The most distinctive feature of this site was a proline in a short loop of the target, touched by an aromatic ring from each chain of the antibody. The target was an HTH arsR-type domain-containing protein, from a family best known for DNA-binding repressors, and the binder was an antibody Fv. Structures and changes in binding alike came from computation, with a model judging predicted interfaces; nothing was measured.

Target: MRSVEEQCRILKAIGHPYRMEIILGLKKDGCSVTAIQKKLGIPQPTISHHLMVLKNLGILRNRRVGKKICYCVEMEEIKEILKLLAGD

Starting design: VH: QVQLQQPGAELVKPGASVKLSCKASGYSFFLYETNWVKQRPGQGLEWIGNILDEEFYPHYNEKFKNKATLTVDTSSSTAYMQLSSLTSDDSAVYYCANFERQDFYWGQGTLVTVSA VL: DIVMTQAAPSVPVTPGESVSISCRSSKSLLDSSGQTFLYWFLQRPGQSPQLLIYRASNRFSGVPDRFSGSGSGTAFTLRISRVEAEDVGVYYCLQASTHVRTFGAGTKLELK

This is the structural model for those sequences.
């Protein structure tokens, strides 16, 4: 069971517009961050910062696929929140 | 429109500190990346540093690493820069600018005057 | 840190002429996503800087089409066609491709 403090960190993290767009993009377009970075129009250090926040909270998981690092949404609670926000 | 509100002027004594504010206004505005920029009279723009998030440390120009401290309060949409150990070399206009995606939105600047 | 060089501290111009302002970086600004985070700003006398060009070549909303940006890698140019009196001011380039952002020293556009 996550503590209240941990729950708040997770909700704060997904409440950032760039991080929300990253999560939505990975859910829709698979595991590549390059397309999401281009869509957002933000520099590499900036997207790396946001990816690290999401990974450190367990929201994303990464793995190497060939020369690339792929990310996916790992936390099931986030997937359910996204369904509710989308009105599914 | 995004507007960044900064106080017009601050008069401070040598050796003191000052905390400059940069408040984003507008309905549902969010601070994505606040940059701070120094401009002495008749001089160019110097990038001081930026802050992306309350949870991570800001990035600084090495020249300002021991002079400036950047913080942000996301609940009030306000960014802060504290300048310490003020000297006459710190007298300048200080701008904040929000980098949102491809855009830079600038505040009007705060004139800091360091005078005995 | 990436050094940004604007070699000309000032450029005199007659209204109606076209001018180019140069900016060079000490390292390539092309990132792994294929984007170049190079920005051009105008600071008119007594005003805050204003954005003209983002990501090297994209005109910011509301900027007249006589302003254009070009270049890639380490060499960038701001072109102003048919200069008007209101274009007077100092033009700065900024790189935002790395953690530490860096400005060029500025190029002042002056009427002859």
């Amino acid at each position: 069971m996550r503590s209240v403090e941990e729950q708040c960190r997770i909700l704060k993290a997904i409440g950032h517009p760039y991080r929300m767009e990253i999560i939505l993009g990975l859910k829709k377009d698979g595991c590549s961050v390059t397309a999401i970075q281009k869509k957002l129009g933000i520099p590499q250090p900036t997207i790396s910062h946001h990816l690290m926040v999401l990974k450190n909270l367990g929201i994303l998981r990464n793995r190497r696929v060939g020369k690339k690092i792929c990310y996916c949404v790992e936390m099931e609670e986030i997937k359910e929140i996204l369904k509710l926000l989308a009105g599914d | 429109q995004v507007q960044l509100q900064q106080p017009g002027a601050e008069l401070v004594k040598p050796g003191a500190s000052v905390k400059l504010s940069c408040k984003a206004s507008g309905y549902s505005f969010f601070l994505y990346e606040t940059n701070w920029v120094k401009q002495r009279p008749g001089q160019g723009l110097e990038w001081i540093g930026n802050i992306l998030d309350e949870e991570f440390y800001p990035h600084y120009n090495e020249k300002f690493k021991n002079k400036a401290t950047l913080t942000v309060d996301t609940s009030s949409s306000t960014a802060y820069m504290q300048l310490s150990s003020l000297t006459s070399d710190d007298s300048a206009v200080y701008y904040c600018a929000n980098f949102e995606r491809q855009d830079f939105y600038w505040g009007q600047g705060t004139l800091v005057t360091v005078s005995a | 840190d990436i050094v940004m060089t604007q070699a000309a501290p000032s450029v005199p111009v007659t209204p109606g002429e076209s001018v180019s302002i140069s900016c060079r970086s000490s390292k390539s600004l092309l990132d792994s996503s294929g984007q170049t985070f190079l920005y051009w700003f105008l600071q008119r006398p007594g005003q805050s800087p204003q954005l003209l060009i983002y990501r090297a070549s994209n005109r910011f909303s509301g900027v007249p089409d006589r302003f254009s940006g070009s270049g890639s890698g380490t060499a960038f140019t701001l072109r102003i066609s048919r200069v008007e009196a209101e274009d007077v001011g100092v033009y700065y380039c900024l790189q935002a491709s790395t953690h530490v952002r860096t400005f060029g020293a500025g190029t002042k556009l002056e009427l002859k």

That proline was the target's P43, met by VH F99 and VL F37. Around it, VH F30 and Y32 covered H16 and P17, VH R101 reached Y18 and E21, and VH L52 and F56 lay over H49. Residues are numbered sequentially along each chain. Every candidate was built on the running best, which changed only when a candidate was predicted to bind better.

The first candidate carried VH F30M and E55R. F30, in CDR-H1, lay against the target's H16 and P17, while E55, in CDR-H2, only grazed K12. The predicted call for the pair was no effect on binding, so the starting design remained the running best. Neither new side chain held a steady contact, and Y32 lost its own. In return, VH L31 met P17 and D53 hydrogen-bonded to H49, gains that may have offset the losses.

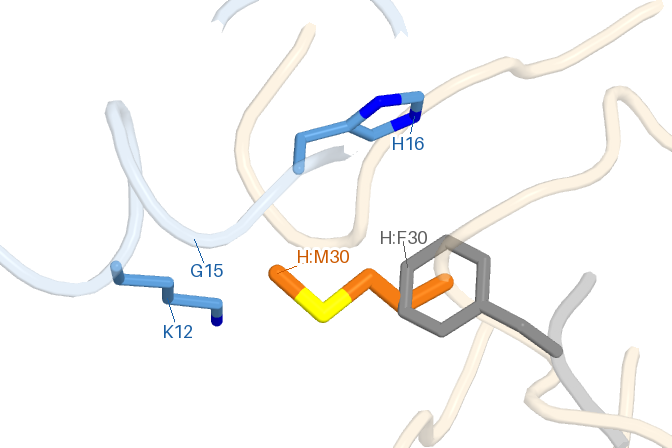
VH F30M near the target's K12, G15 and H16, with the old side chain gray, the new one orange, the target's residues blue, and the old binder laid onto the new pose. These views use one predicted model apiece and draw its polar contacts as dashes; the text goes by what most predictions agree on, which may be fewer bonds.

Next came VH L52E and D53W, neighbors in CDR-H2. L52 had packed against the target's H49, and D53 had formed a salt bridge with R19. Predicted affinity showed no departure from the running best, which stayed in place. Neither E52 nor W53 kept a steady contact, E54 lost its salt bridge to K12, and F56 lost H49 and M52. VH E55 took up both R19 and H49, so one acid may have stood in for another.

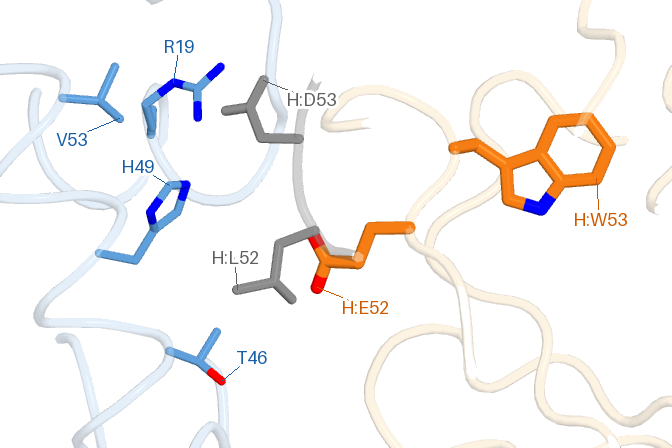
VH L52E and D53W near the target's R19, T46, H49 and V53.

The following candidate paired VH R101L, in CDR-H3, with VL D31S, in CDR-L1. R101 had packed on the target's Y18, hydrogen-bonded to it through its backbone and formed a salt bridge with E21; D31 had hydrogen-bonded to Q37. With this swap the binder was predicted to end up far weaker, and it was set aside. The model gave no trustworthy placement, so the new contacts can't be read. Leucine's lack of charge to pair with E21 is one plausible cause, but D31S could equally have contributed.

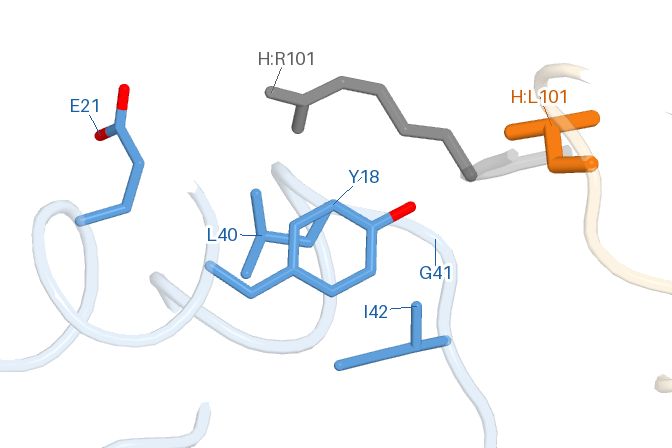
VH R101L near the target's Y18, E21, L40, G41 and I42.

VH Y32F and D53Y were then tried together. Y32 had covered the target's H16, P17 and Y18, and D53 had held R19 by a salt bridge. The binding outlook was negative, a plain predicted decline, and the running best stood. F32 kept all three contacts, but Y53 found no steady one. E54 left K12 for R19, E55 joined it there and hydrogen-bonded to H49, and F30 and F56 each lost a histidine contact. Losing the negative charge at position 53 may have hurt, though the pair wasn't separated.

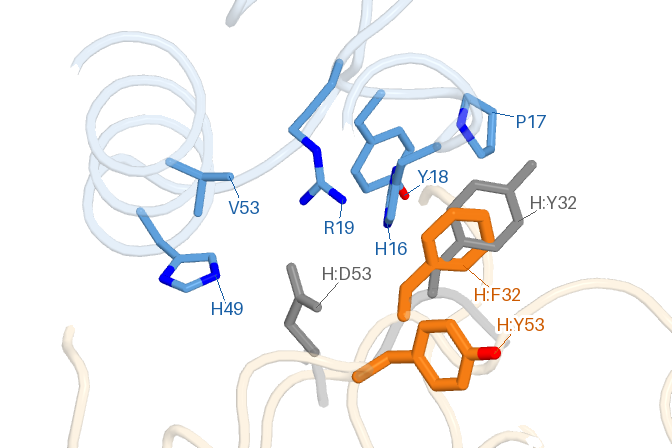
VH Y32F and D53Y near the target's H16, P17, Y18, R19, H49 and V53.

Attention moved to the light chain with VL D31E and A96L. D31 had hydrogen-bonded to the target's Q37, and A96, in CDR-L3, had come only lightly against P43. With both mutations, the binder appeared, by prediction, to bind the target more tightly, and it became the running best. E31 kept Q37, packed on P43 and Q44, and hydrogen-bonded to the backbone of Q44. L96 packed on P43, and VL R101 gained a hydrogen bond to T46, while S32 and S33 each lost one. The longer side chains probably reached more of the loop, but the gain can't be assigned to either alone.

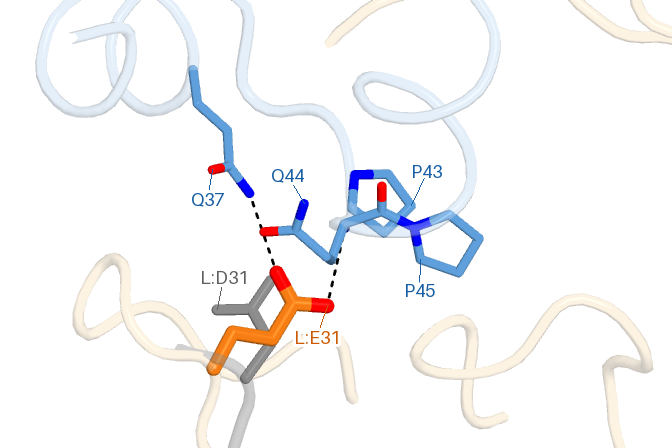
VL D31E near the target's Q37, P43, Q44 and P45.

On that background came VH L52Y and VL F37H. L52 had packed on the target's H49, and F37 on G41, I42 and P43. According to the prediction, this variant bound better than the running best and replaced it. Y52 covered T46 as well as H49. H37 gave up G41 but kept I42 and P43, adding a hydrogen bond to the backbone of I42, and VL Q35 gained one to the backbone of K38. Side chains joining a ring to a polar group may suit this mixed surface.

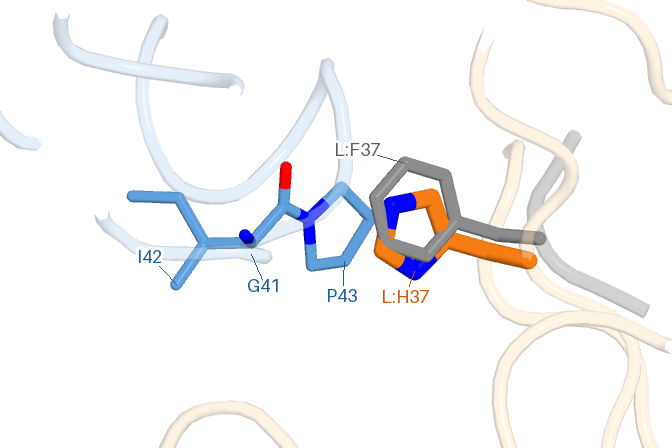
VL F37H near the target's G41, I42 and P43.

VH E55D and VL S97N were both conservative. E55 had lightly touched the target's R9 and K12, and S97, in CDR-L3, had done much the same at P45. The predicted call was no effect on binding, and the running best was kept. D55 formed a salt bridge with K12, while N97 stayed as marginal as S97 had been. The contacts don't explain why the new salt bridge brought no benefit.

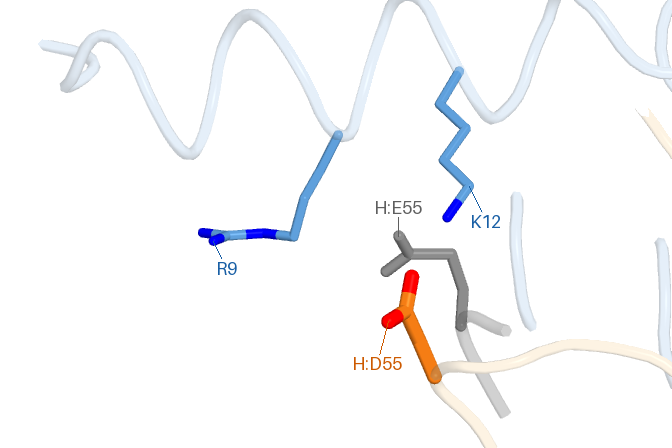
VH E55D near the target's R9 and K12.

Another candidate joined VH Y32F to VL H37F, which restored the starting residue at 37. Y32 sat on the target's H16, P17 and Y18; H37 packed on I42 and P43 and hydrogen-bonded to the backbone of I42. Predicted affinity didn't depart from the running best, which went forward unchanged. F32 kept every contact of Y32, and F37 recovered G41 while losing the hydrogen bond. VH F56 lost H49, M52 and V53, with E55 and Y57 partly filling in. The ring at position 32 probably matters more than its hydroxyl.

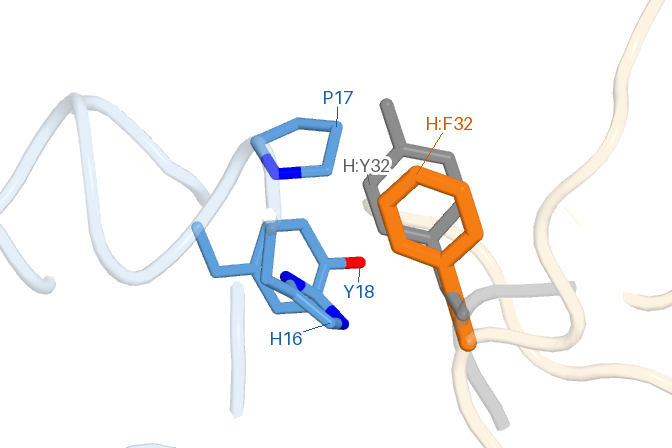
VH Y32F near the target's H16, P17 and Y18.

VH Y52F and VL L96I were subtle changes at two recently mutated positions. Y52 packed on the target's T46 and H49, and L96 on P43. With this swap the binder was predicted to end up weaker, so neither mutation was kept. F52 and I96 touched the same residues as before, but VL R55 lost its hydrogen bond to the backbone of G41. Losing the tyrosine's polar hydroxyl may have contributed.

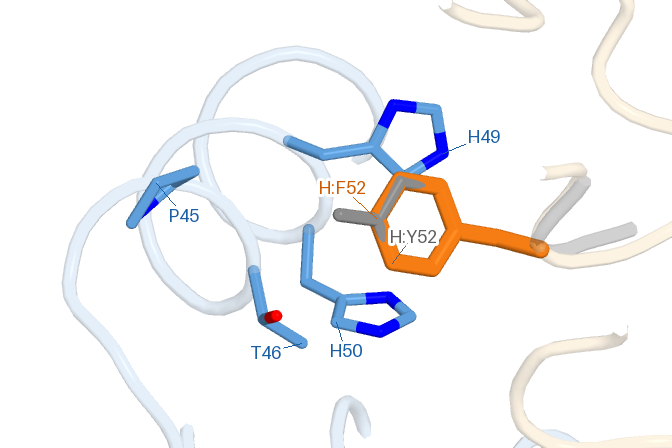
VH Y52F near the target's P45, T46, H49 and H50.

The same two positions were changed again, to VH Y52M and VL L96F, with the same starting contacts: T46 and H49 for Y52, P43 for L96. The binding outlook was strongly negative by prediction, and the running best held. M52 and F96 still met those target residues, yet VH F56 lost the target's M52 and VL R55 again lost G41. Methionine has no aromatic ring to offer H49, a possible reason, though L96F wasn't tested apart from it.

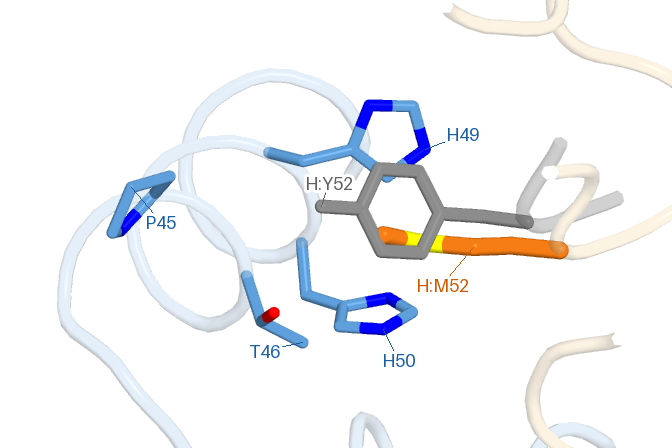
VH Y52M near the target's P45, T46, H49 and H50.

VH E33N and VL E31H each replaced an acid. E33, in CDR-H1, had little contact with the target's T46, whereas E31 hydrogen-bonded to Q37 and the backbone of Q44 and packed on P43 and Q44. The binder appeared, by prediction, to bind far less tightly, and the mutations were dropped. No dependable pose emerged, so contacts offer no explanation. Loss of negative charge is a possible factor, at either position or both.

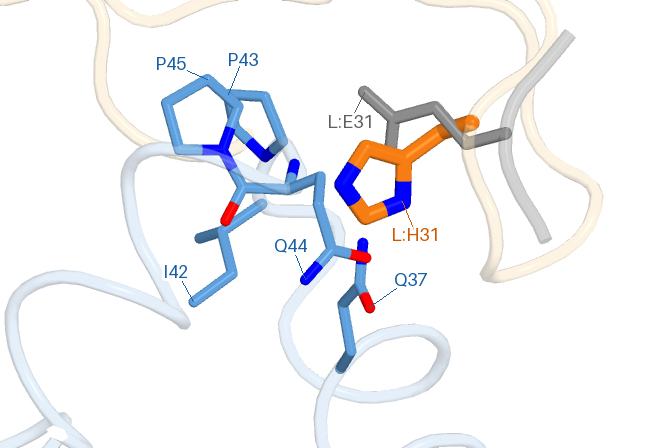
VL E31H near the target's Q37, I42, P43, Q44 and P45, with the variant laid onto the earlier design's pose.

VH Y32D came with E55D. Y32 covered the target's H16, P17 and Y18, and E55 only brushed R9 and K12. According to the prediction, the variant bound worse than the running best, which stayed. The pose shifted: D32 held H16, partly by a hydrogen bond, but lost P17 and Y18. D55 met M52, E54 exchanged K12 for R19 and H49, and Y52 lost T46. Since E55D had been neutral alongside S97N, suspicion falls on Y32D, whose small charged side chain is a poor substitute for a ring over P17 and Y18.

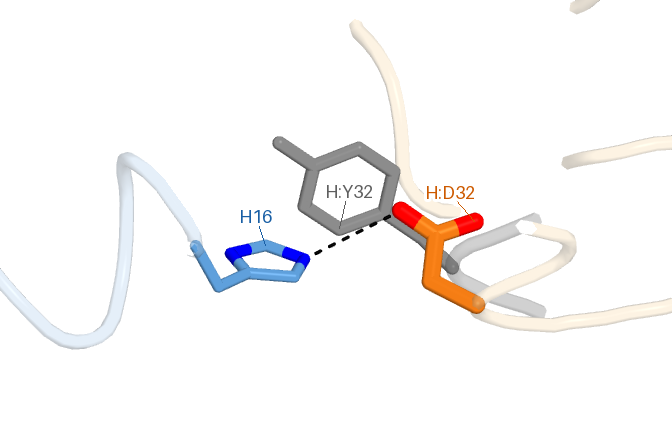
VH Y32D near the target's H16, with the old binder laid onto the new pose.

VH Y32V was combined with VL H99N. Y32 had the same three contacts, and H99, in CDR-L3, packed on the target's P45. The predicted call was reduced binding, and both mutations were discarded. V32 packed only on Y18, although its backbone hydrogen-bonded to H16, and N99 made little of P45. VH Y52 gained a hydrogen bond to T46, but VH F99 lost P43 and VL R55 lost G41. Both mutations removed a ring, which probably cost packing.

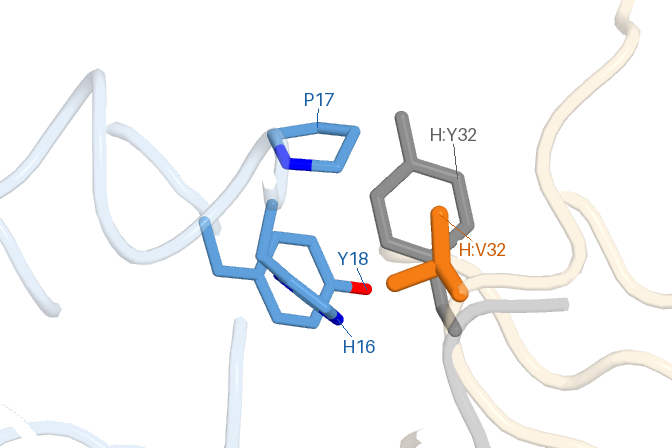
VH Y32V near the target's H16, P17 and Y18.

VH Y52E and VL T98F followed. Y52 packed on the target's T46 and H49, while T98, in CDR-L3, had only a faint contact with P45. Predicted affinity fell far below the running best, which was retained. E52 did no more than skim T46 and H50, and F98 did no better than T98 at P45. VH L31 gained H16 and P17, but F99 lost P43 and R55 lost G41. An acid in place of the ring probably forfeited the packing on H49.

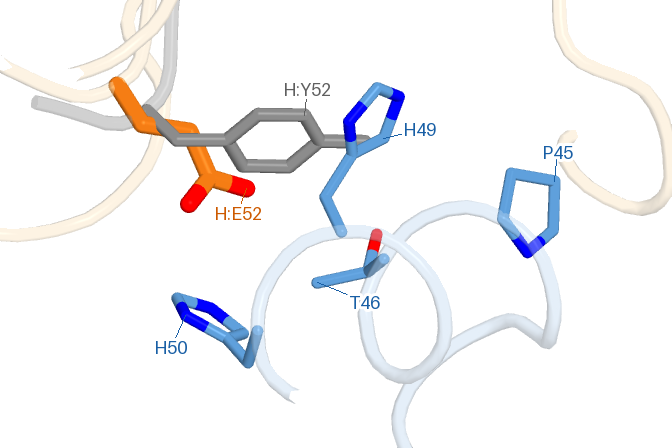
VH Y52E near the target's P45, T46, H49 and H50.

Two arginines sharing a number were mutated together: VH R101Y and VL R101S. VH R101 engaged the target's Y18 and E21, and VL R101 hydrogen-bonded to T46. With this swap the binder was predicted to end up weaker, so both arginines remained. VH Y101 kept its backbone hydrogen bond to Y18 and its packing there, added L40, and gave up the salt bridge with E21. VL S101 made no steady contact, probably because serine is too short, and R55 lost G41.

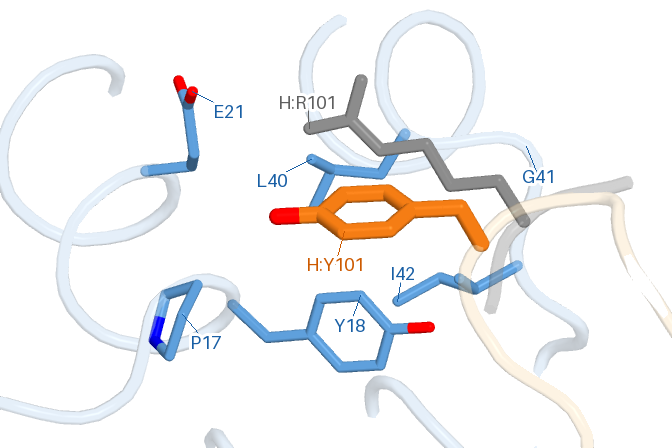
VH R101Y near the target's P17, Y18, E21, L40, G41 and I42.

VH R101Y returned with VH L31F in place of the light-chain mutation. L31 had no steady contact, and R101 had its usual hold on Y18 and E21. The binding outlook was positive, a plain predicted gain, and this candidate became the running best. F31 hydrogen-bonded to the target's H16 through its backbone, and Y101 kept both contacts with Y18. The salt bridges from R101 to E21 and from D53 to R19 were gone. Tyrosine's ring may be well matched to Y18, but L31F shares any credit.

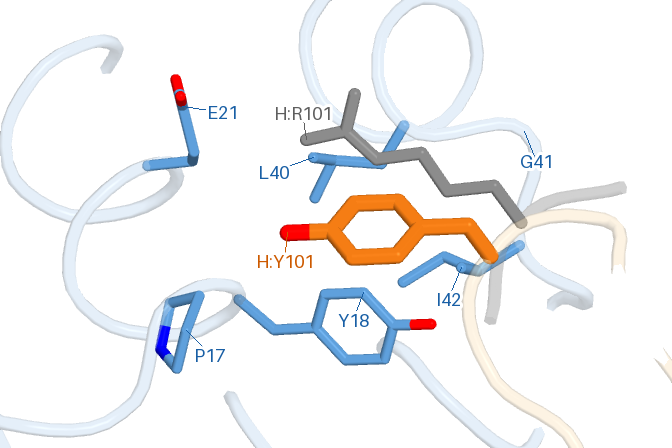
VH R101Y near the target's P17, Y18, E21, L40, G41 and I42.

VH F30D and F99V struck at two phenylalanines, F30 packed on the target's P17 and F99 on P43. The binder appeared, by prediction, to bind less tightly, and the running best was left as it was. Neither D30 nor V99 kept a steady contact. D53 regained its salt bridge with R19 but lost H49, F31 lost H16, and F56 lost V53. Prolines offer a nonpolar surface, which a charged aspartate or a smaller valine probably covers less well.

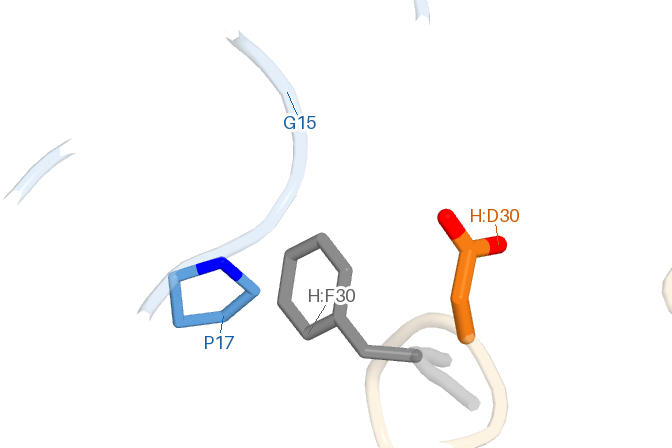
VH F30D near the target's G15 and P17.

The overall best was therefore the candidate that added VH L31F and R101Y to VH L52Y and VL D31E, F37H and A96L. Its binding was predicted to be far better than the starting design's.

Final design: VH: QVQLQQPGAELVKPGASVKLSCKASGYSFFFYETNWVKQRPGQGLEWIGNIYDEEFYPHYNEKFKNKATLTVDTSSSTAYMQLSSLTSDDSAVYYCANFEYQDFYWGQGTLVTVSA VL: DIVMTQAAPSVPVTPGESVSISCRSSKSLLESSGQTHLYWFLQRPGQSPQLLIYRASNRFSGVPDRFSGSGSGTAFTLRISRVEAEDVGVYYCLQLSTHVRTFGAGTKLELK

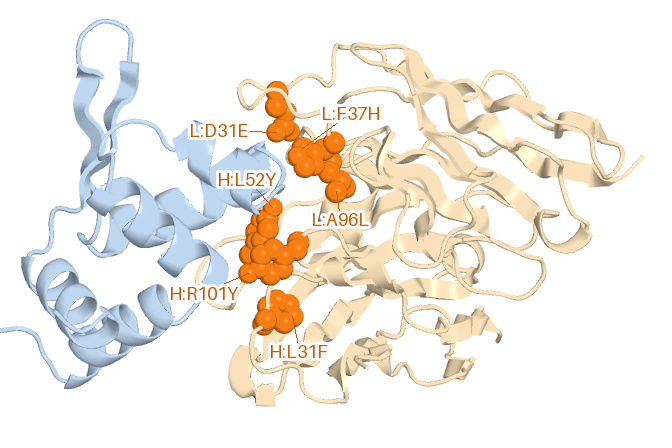
The whole final complex, with the target pale blue, the binder pale orange, and the side chains that differ from the start shown as orange spheres.

What this target wants, as far as the predictions go, is a binder that covers its prolines and histidines with rings and meets its loop with well-placed polar groups. At VH 32, an aromatic residue is favored over H16, P17 and Y18: phenylalanine kept the contacts, with a neutral result in one pairing and a worse one in another, while aspartate and valine came only with losses. At VH 52, tyrosine is favored over T46 and H49; phenylalanine, methionine and glutamate all accompanied declines once tyrosine was there, though always with a second mutation. VH F99 on P43 looks worth keeping, and F30 on P17 is better not made acidic, though methionine there was tolerated in one pairing. At VH 101, tyrosine can replace arginine in the right company, while leucine appeared only in a far weaker candidate.

On the light chain, the predictions favor glutamate at 31, long enough to reach Q37, P43 and Q44, over serine or histidine, and leucine at 96 against P43. Position 37 seems to accept either histidine or phenylalanine. R55 and R101, which hydrogen-bond to the backbone of G41 and to T46, are sensible to preserve. Best avoided are short or charged replacements for the rings over H16, P17 and H49, and any assumption that a new salt bridge will help: the one gained with E55D brought no predicted benefit. Because mutations were always made in pairs, these preferences are leads for single-mutation tests, not settled rules.